Designing a nanobody against a Corynebacterium Imm33-like protein

The starting design is a 121-residue nanobody that cannot be placed with confidence on its target, an Imm33-like domain-containing protein from Corynebacterium. All structures and binding effects described here are computed, and none is measured.

Target sequence: MDKAAEICKKYGSAFDYPKPGTRIAIALKTLGKIPTYGLREFPMTDDPNEITWFLFCGANTGEDDFFDVMCIEHIAETLPEVMPYLGLECGFRFVIDHEGYEDVYFEAPGIS

Starting design: QVQLQESGGGVVGPGGSLRLACAFSGRTSSLLAVAWFRQTPGEERDFVAAIALFGGSTSYGDFVEGRFTITRDNAKNTVNLQMNFLKPEDTADYYCAARSAFSSSSEYDYWGQGTQVTVSS

This is the structural model for those sequences.
């Protein structure tokens, strides 16, 4: 059974898995820290290849060059635990750890 | 927080060129996109151009018609708008805006003070 489709169904997301070769932002300096965060931001341009996934661990320190760019194939090698969550549609956030913690929620623009 | 400062506005003849700059400072690592908007008195703001700070994706308002180019200078935390073949209709206040990753909205979170562009006949 496809874990990514199950996660989207569980949290009420459309299933929108990135195509092969999709570029993703990842904070490589934070790897190994806990927890792992993912944010899927709404596009700000008309470019269908605009980066929408942002991944980091621990905390966003605010340093210059915090995010690096990596294709989804390399994410699978680098941070495999995020792969089931990458099908969540824009607006979704997740927080996970190695002990089974899972928090998935939608950040709806302008609804509150 | 983040501060935005525009520069490069001025007076130019029709067909001329100007280069606007938007310098951003503060906690800039969370910024996802920078855009330019313009406004004439009594009208709503018009979208001019946007650049995604990761990957360099861009988009432009229809009225730009290929005349403007938005770019990022990573070394200086600056986004530039090169404006060529300027027309009197381009006369406006030009505003820089930025959107951060942790916003609860798809709208731009930070705005500059604006810089005036005047294309005189």

Residues are numbered sequentially along each chain, without an antibody numbering scheme. Edits are always to the binder, whose variable loops are CDR1, CDR2 and CDR3. Each variant is built from and compared with the current lead, initially the starting design.

1. Would the nanobody bind better or worse after S57Y in CDR2? Prediction: Worse. A small hydroxyl side chain becomes a large aromatic one, but neither design has a reliable pose, so contacts cannot explain the loss.

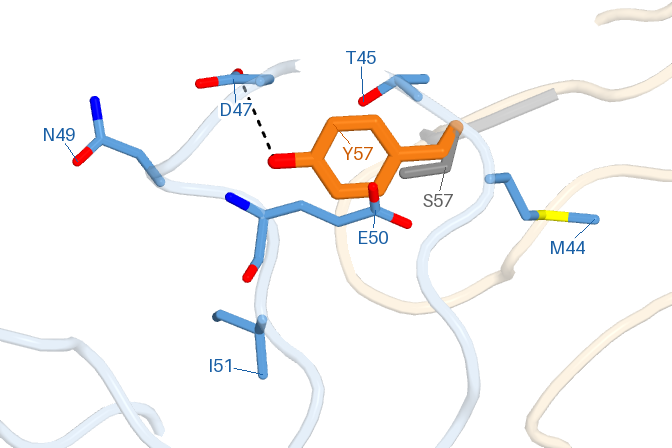
S57Y near target T45, D47, N49 and E50, with the old binder overlaid on the new pose, the old side chain gray, the new one orange and target residues blue. In every panel, a dashed line is a polar contact in that particular model; a bond that most other predictions lack is treated as absent in the text.

2. What does S59H in CDR2 do to affinity for the target? Prediction: Reduces it. Histidine can hydrogen bond, as serine can, but needs more room. Its partners are unknown because the pose stays uncertain.

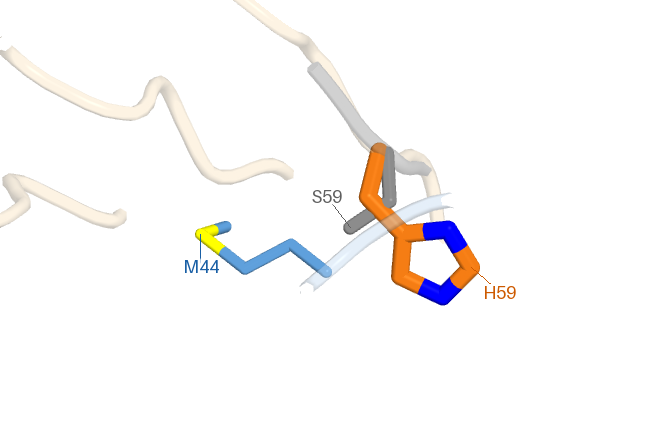
S59H near target M44, with the old binder overlaid on the new pose.

3. How do A101G and S105L, both in CDR3, affect the bound state? Prediction: It is destabilised. Glycine adds flexibility and leucine adds hydrophobic bulk, yet no dependable interface emerges, and neither edit can be singled out.

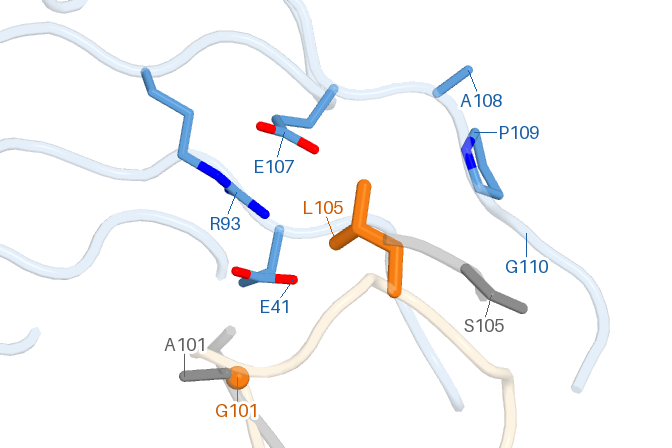
S105L and A101G with target E41, R93 and E107.

4. Does binding get worse or better with S29N, S59N and S106A? Prediction: Worse, most likely. Serines in CDR1 and CDR2 become larger amides, while one in CDR3 loses its hydroxyl. There are no trustworthy contacts to interpret.

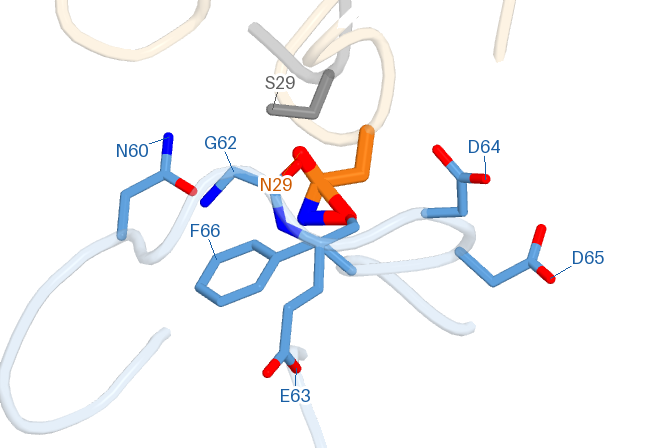
S29N beside target N60, G62 and F66.

5. Do T58I in CDR2 and F102Y and S104P in CDR3 tend to improve or spoil binding? Prediction: Together they tend to spoil it. Position 58 loses a hydroxyl, the ring at 102 gains one, and proline restricts the backbone. The placement remains unresolved, as does the cause.

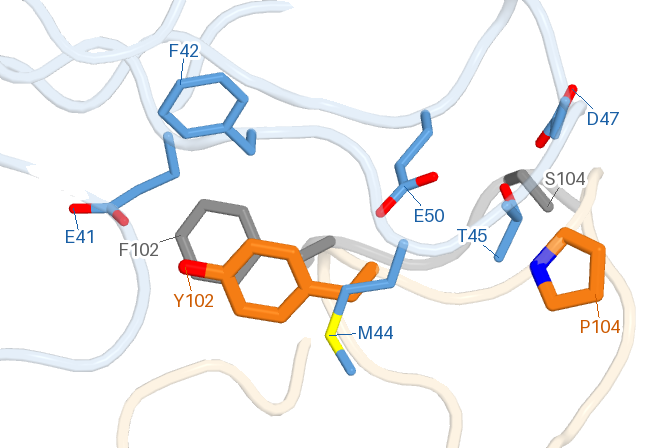
F102Y and S104P near target E41, F42 and M44, with the old binder overlaid on the new pose.

6. Will the target be bound less tightly after S106W in CDR3? Prediction: Yes, less tightly. Tryptophan offers much more packing surface than serine, but the nanobody still finds no well-defined seat.

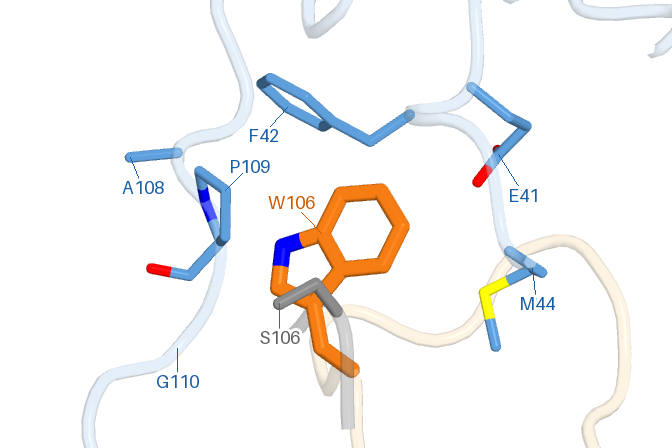
S106W with target E41, F42, M44 and P109.

7. Would binding be better or worse after S59M in CDR2 and Y108W in CDR3? Prediction: Neither, it should be similar. Both side chains grow without settling the pose, and their effects could be small or could cancel. The current lead stays.

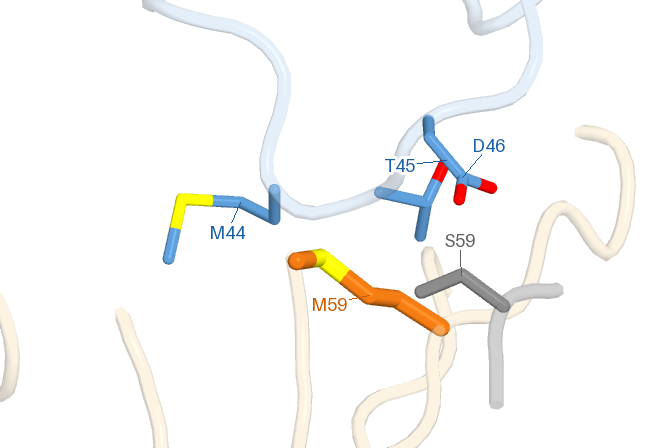
S59M beside target M44, T45 and D46.

8. What does G55N in CDR2 do to affinity? Prediction: Lowers it. The loop may need glycine's backbone freedom, although without a reliable pose that is only a guess.

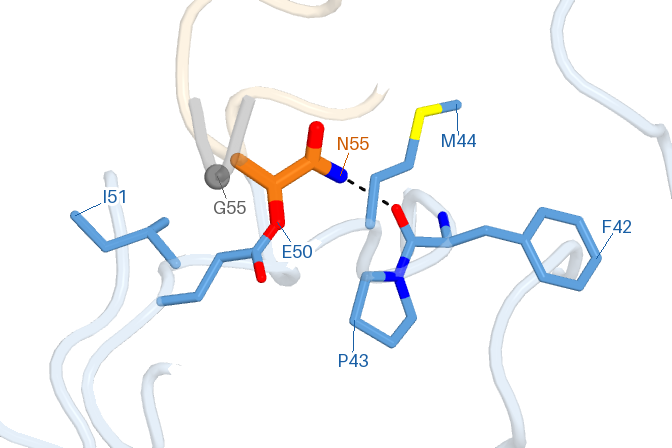
G55N near target F42, M44 and E50, with the old binder overlaid on the new pose.

9. What is the impact of I51V in CDR2 and Y108W in CDR3 on the bound state? Prediction: It is destabilised. One hydrophobic side chain shrinks and an aromatic one grows, with no credible contacts to explain the result. The starting design is still the current lead.

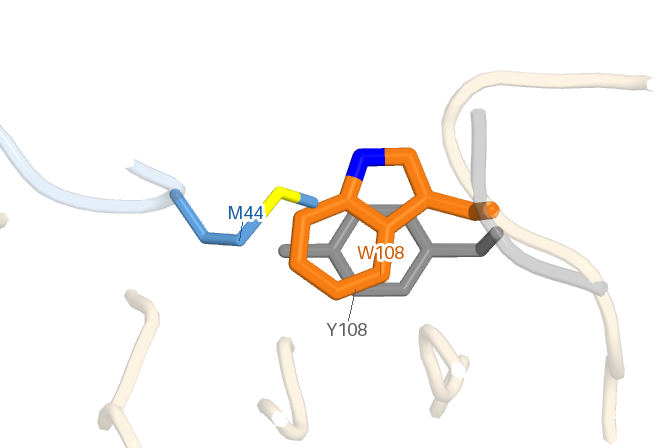
Y108W with target M44.

10. Does binding get worse or better with S29G in CDR1 and F102N and Y108R in CDR3? Prediction: Far better. A confident pose now appears. Binder G29 forms a backbone-to-backbone hydrogen bond with target G62, while binder N102 only grazes target L39, N60 and R93. Binder R108 makes a salt bridge with target E107 and lies against target R93, despite their shared positive charge. Glycine plausibly lets the backbones approach, and arginine offers a charge that tyrosine lacks, but the credit cannot be divided. All three edits enter the current lead.

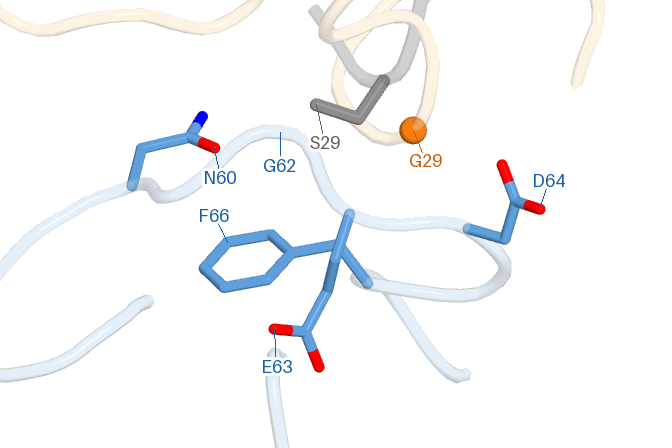
S29G beside target N60, G62, E63 and F66.

11. Do S57Y in CDR2 and R99K in CDR3 improve or spoil binding? Prediction: They improve it greatly. Binder S57 hydrogen bonds to target T45 and touches D47. Tyrosine gives up that bond but spreads across target T45, D47, N49 and E50. At binder 99, lysine keeps arginine's hydrogen bond to the target F42 backbone and its packing against target I111, but loses the bond to the I111 backbone. It adds packing with target E41 and M44 and a salt bridge to E41. Elsewhere, binder S59 loses its bond to the target M44 backbone. Broader packing may outweigh the lost bonds. S57Y alone fares worse in variant 1, so either its value depends on the other residues or lysine supplies the gain. Both edits are carried forward.

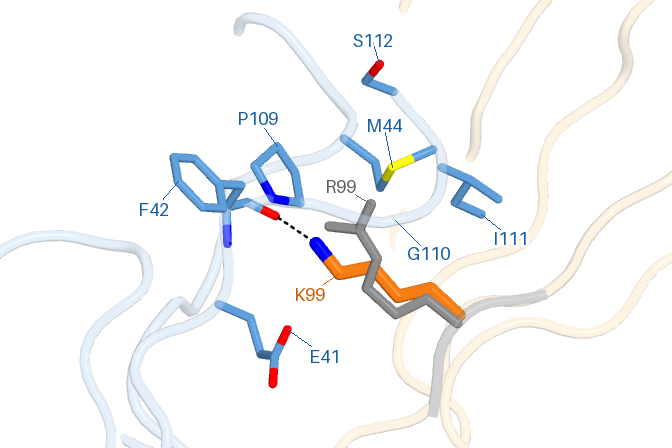
R99K among target E41, F42, M44 and I111.

12. Will the target be bound less tightly after L32F in CDR1? Prediction: No, more tightly. Leucine and phenylalanine both rest against target E41 and F54, but the larger ring may fill that space better. Binder S30 gains a hydrogen bond to target N60, and binder K99 gains one to the target I111 backbone. K99 also loses its packing and salt bridge with target E41, suggesting that this pairing is dispensable, and binder F37 loses contact with target S112. L32F joins the current lead.

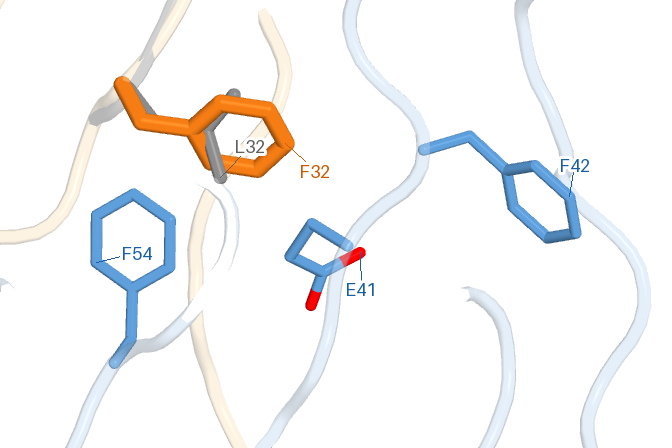
L32F with target E41, F42 and F54.

13. Would the nanobody bind better or worse after G29Q in CDR1? Prediction: Far worse. Glutamine reaches target F66, but binder positions 28 and 29 both lose their backbone hydrogen bonds with target G62, and binder S30 loses its bond to target N60. Binder S59 trades a bond to the target D46 backbone for one to that of M44. New contacts from binder R27 to target E63 and from binder Y57 to target R23 evidently do not compensate. This single edit suggests that glycine's small size or flexibility lets CDR1 pair with the target loop. G29 stays.

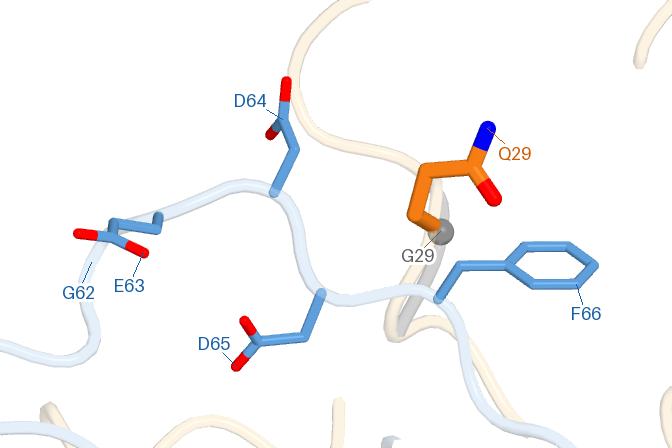
G29Q beside target G62, E63 and F66.

14. What do Y57F in CDR2 and A97L and R108E in CDR3 do to affinity? Prediction: They reduce it. Binder F57 covers the same target residues as tyrosine, and binder L97 meets target I111 as alanine does. The charge reversal at 108 swaps a salt bridge with target E107 for one with target R93, and puts a negative charge near target E41. Binder R27 gains contacts with target N60 and T61, but binder S30 loses its bond to N60, and binder K99 loses its bond and packing with target I111. Repulsion or crowding could be responsible, though no edit is isolated. None is kept.

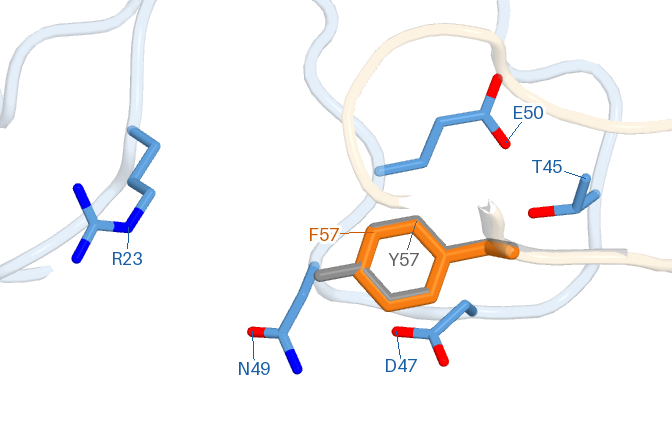
Y57F with target R23, T45, D47, N49 and E50.

15. How do N102D and R108S, both in CDR3, affect the bound state? Prediction: It is destabilised. Aspartate sits against target N60 as asparagine does in the current lead. Serine makes no lasting contact, forfeiting arginine's interactions with target E107 and R93. Binder S30 also loses its bond to target N60, and binder A97 its contact with target I111. Losing arginine is a plausible cause, but adding negative charge against an acidic target may also cost something. The current lead is unchanged.

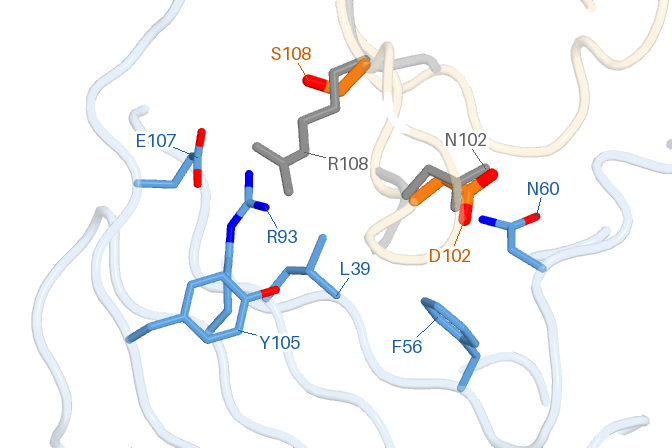
N102D and R108S with target N60, R93 and E107.

16. Does binding get worse or better with S30N in CDR1 and A101Y in CDR3? Prediction: Far worse. In the current lead, binder S30 and the backbone of binder A101 both hydrogen bond to target N60, and the alanine nestles against target F54 and F67. The variant can no longer be placed reliably. Tyrosine may be too large for that site, though asparagine could contribute. Both edits are dropped.

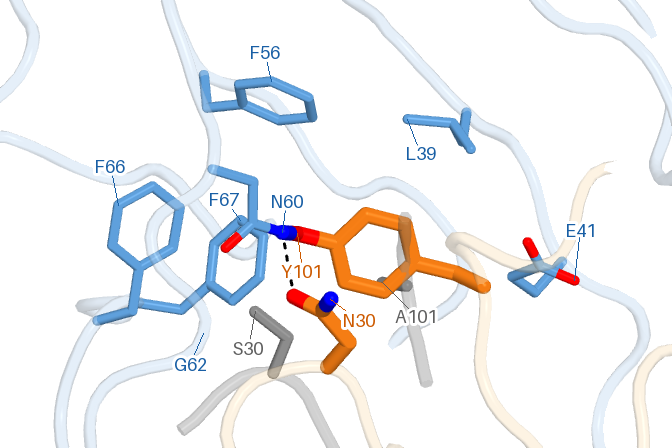
A101Y and S30N among target L39, F56, N60 and F67.

17. Do T28L in CDR1 and N102L in CDR3 tend to improve or spoil binding? Prediction: They tend to spoil it. Binder L28 keeps the backbone bond with target G62, and binder L102 still touches target N60. Binder F54 gains contact with target I51, while binder A97 loses contact with target I111. These small shifts do not clearly explain the decline, and neither edit is kept.

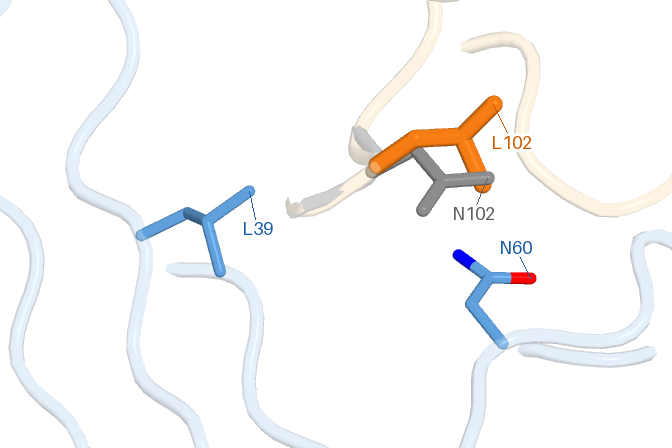
N102L beside target L39 and N60.

The best design overall is variant 12, which carries S29G, L32F, S57Y, R99K, F102N and Y108R. It has a confidently modelled interface and is predicted to bind far better than the start.

Final design: QVQLQESGGGVVGPGGSLRLACAFSGRTGSLFAVAWFRQTPGEERDFVAAIALFGGYTSYGDFVEGRFTITRDNAKNTVNLQMNFLKPEDTADYYCAAKSANSSSSERDYWGQGTQVTVSS

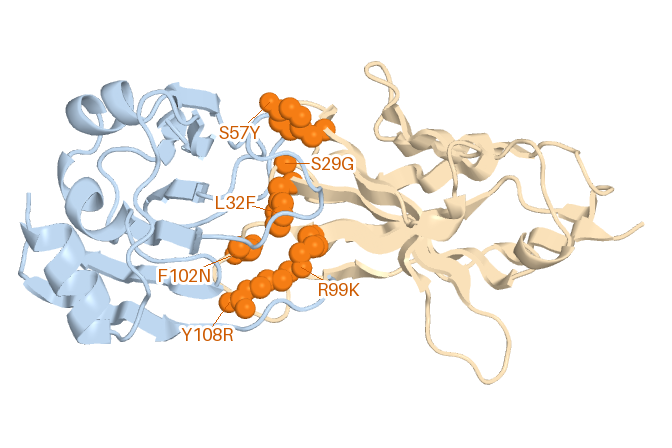
The whole final complex, with the target pale blue, the binder pale orange and side chains that differ from the start as orange spheres.

What does this target want from a binder? In CDR1, the predictions favor glycine at binder 29, with backbone bonds to target G62, and phenylalanine at binder 32 against target E41 and F54. These two preferences rest on single edits.

The rest are inferred from combined edits and modelled contacts. They favor an aromatic ring at binder 57 across the target loop from T45 to E50, lysine at binder 99 against target M44 and I111, and arginine at binder 108 reaching target E107. Around target N60, they favor small residues at binder 30 and 101 and a neutral amide at 102. Target I111 appears to be an anchor, surrounded by binder F37, A97, K99, D109 and W111.

The predictions argue against added bulk at binder 29 and, less directly, against bulk at 30 and 101, leucines at 28 and 102, and a short or acidic side chain at 108. They favor preserving the hydrogen bonds to target N60 and G62 over trading them for new contacts nearby.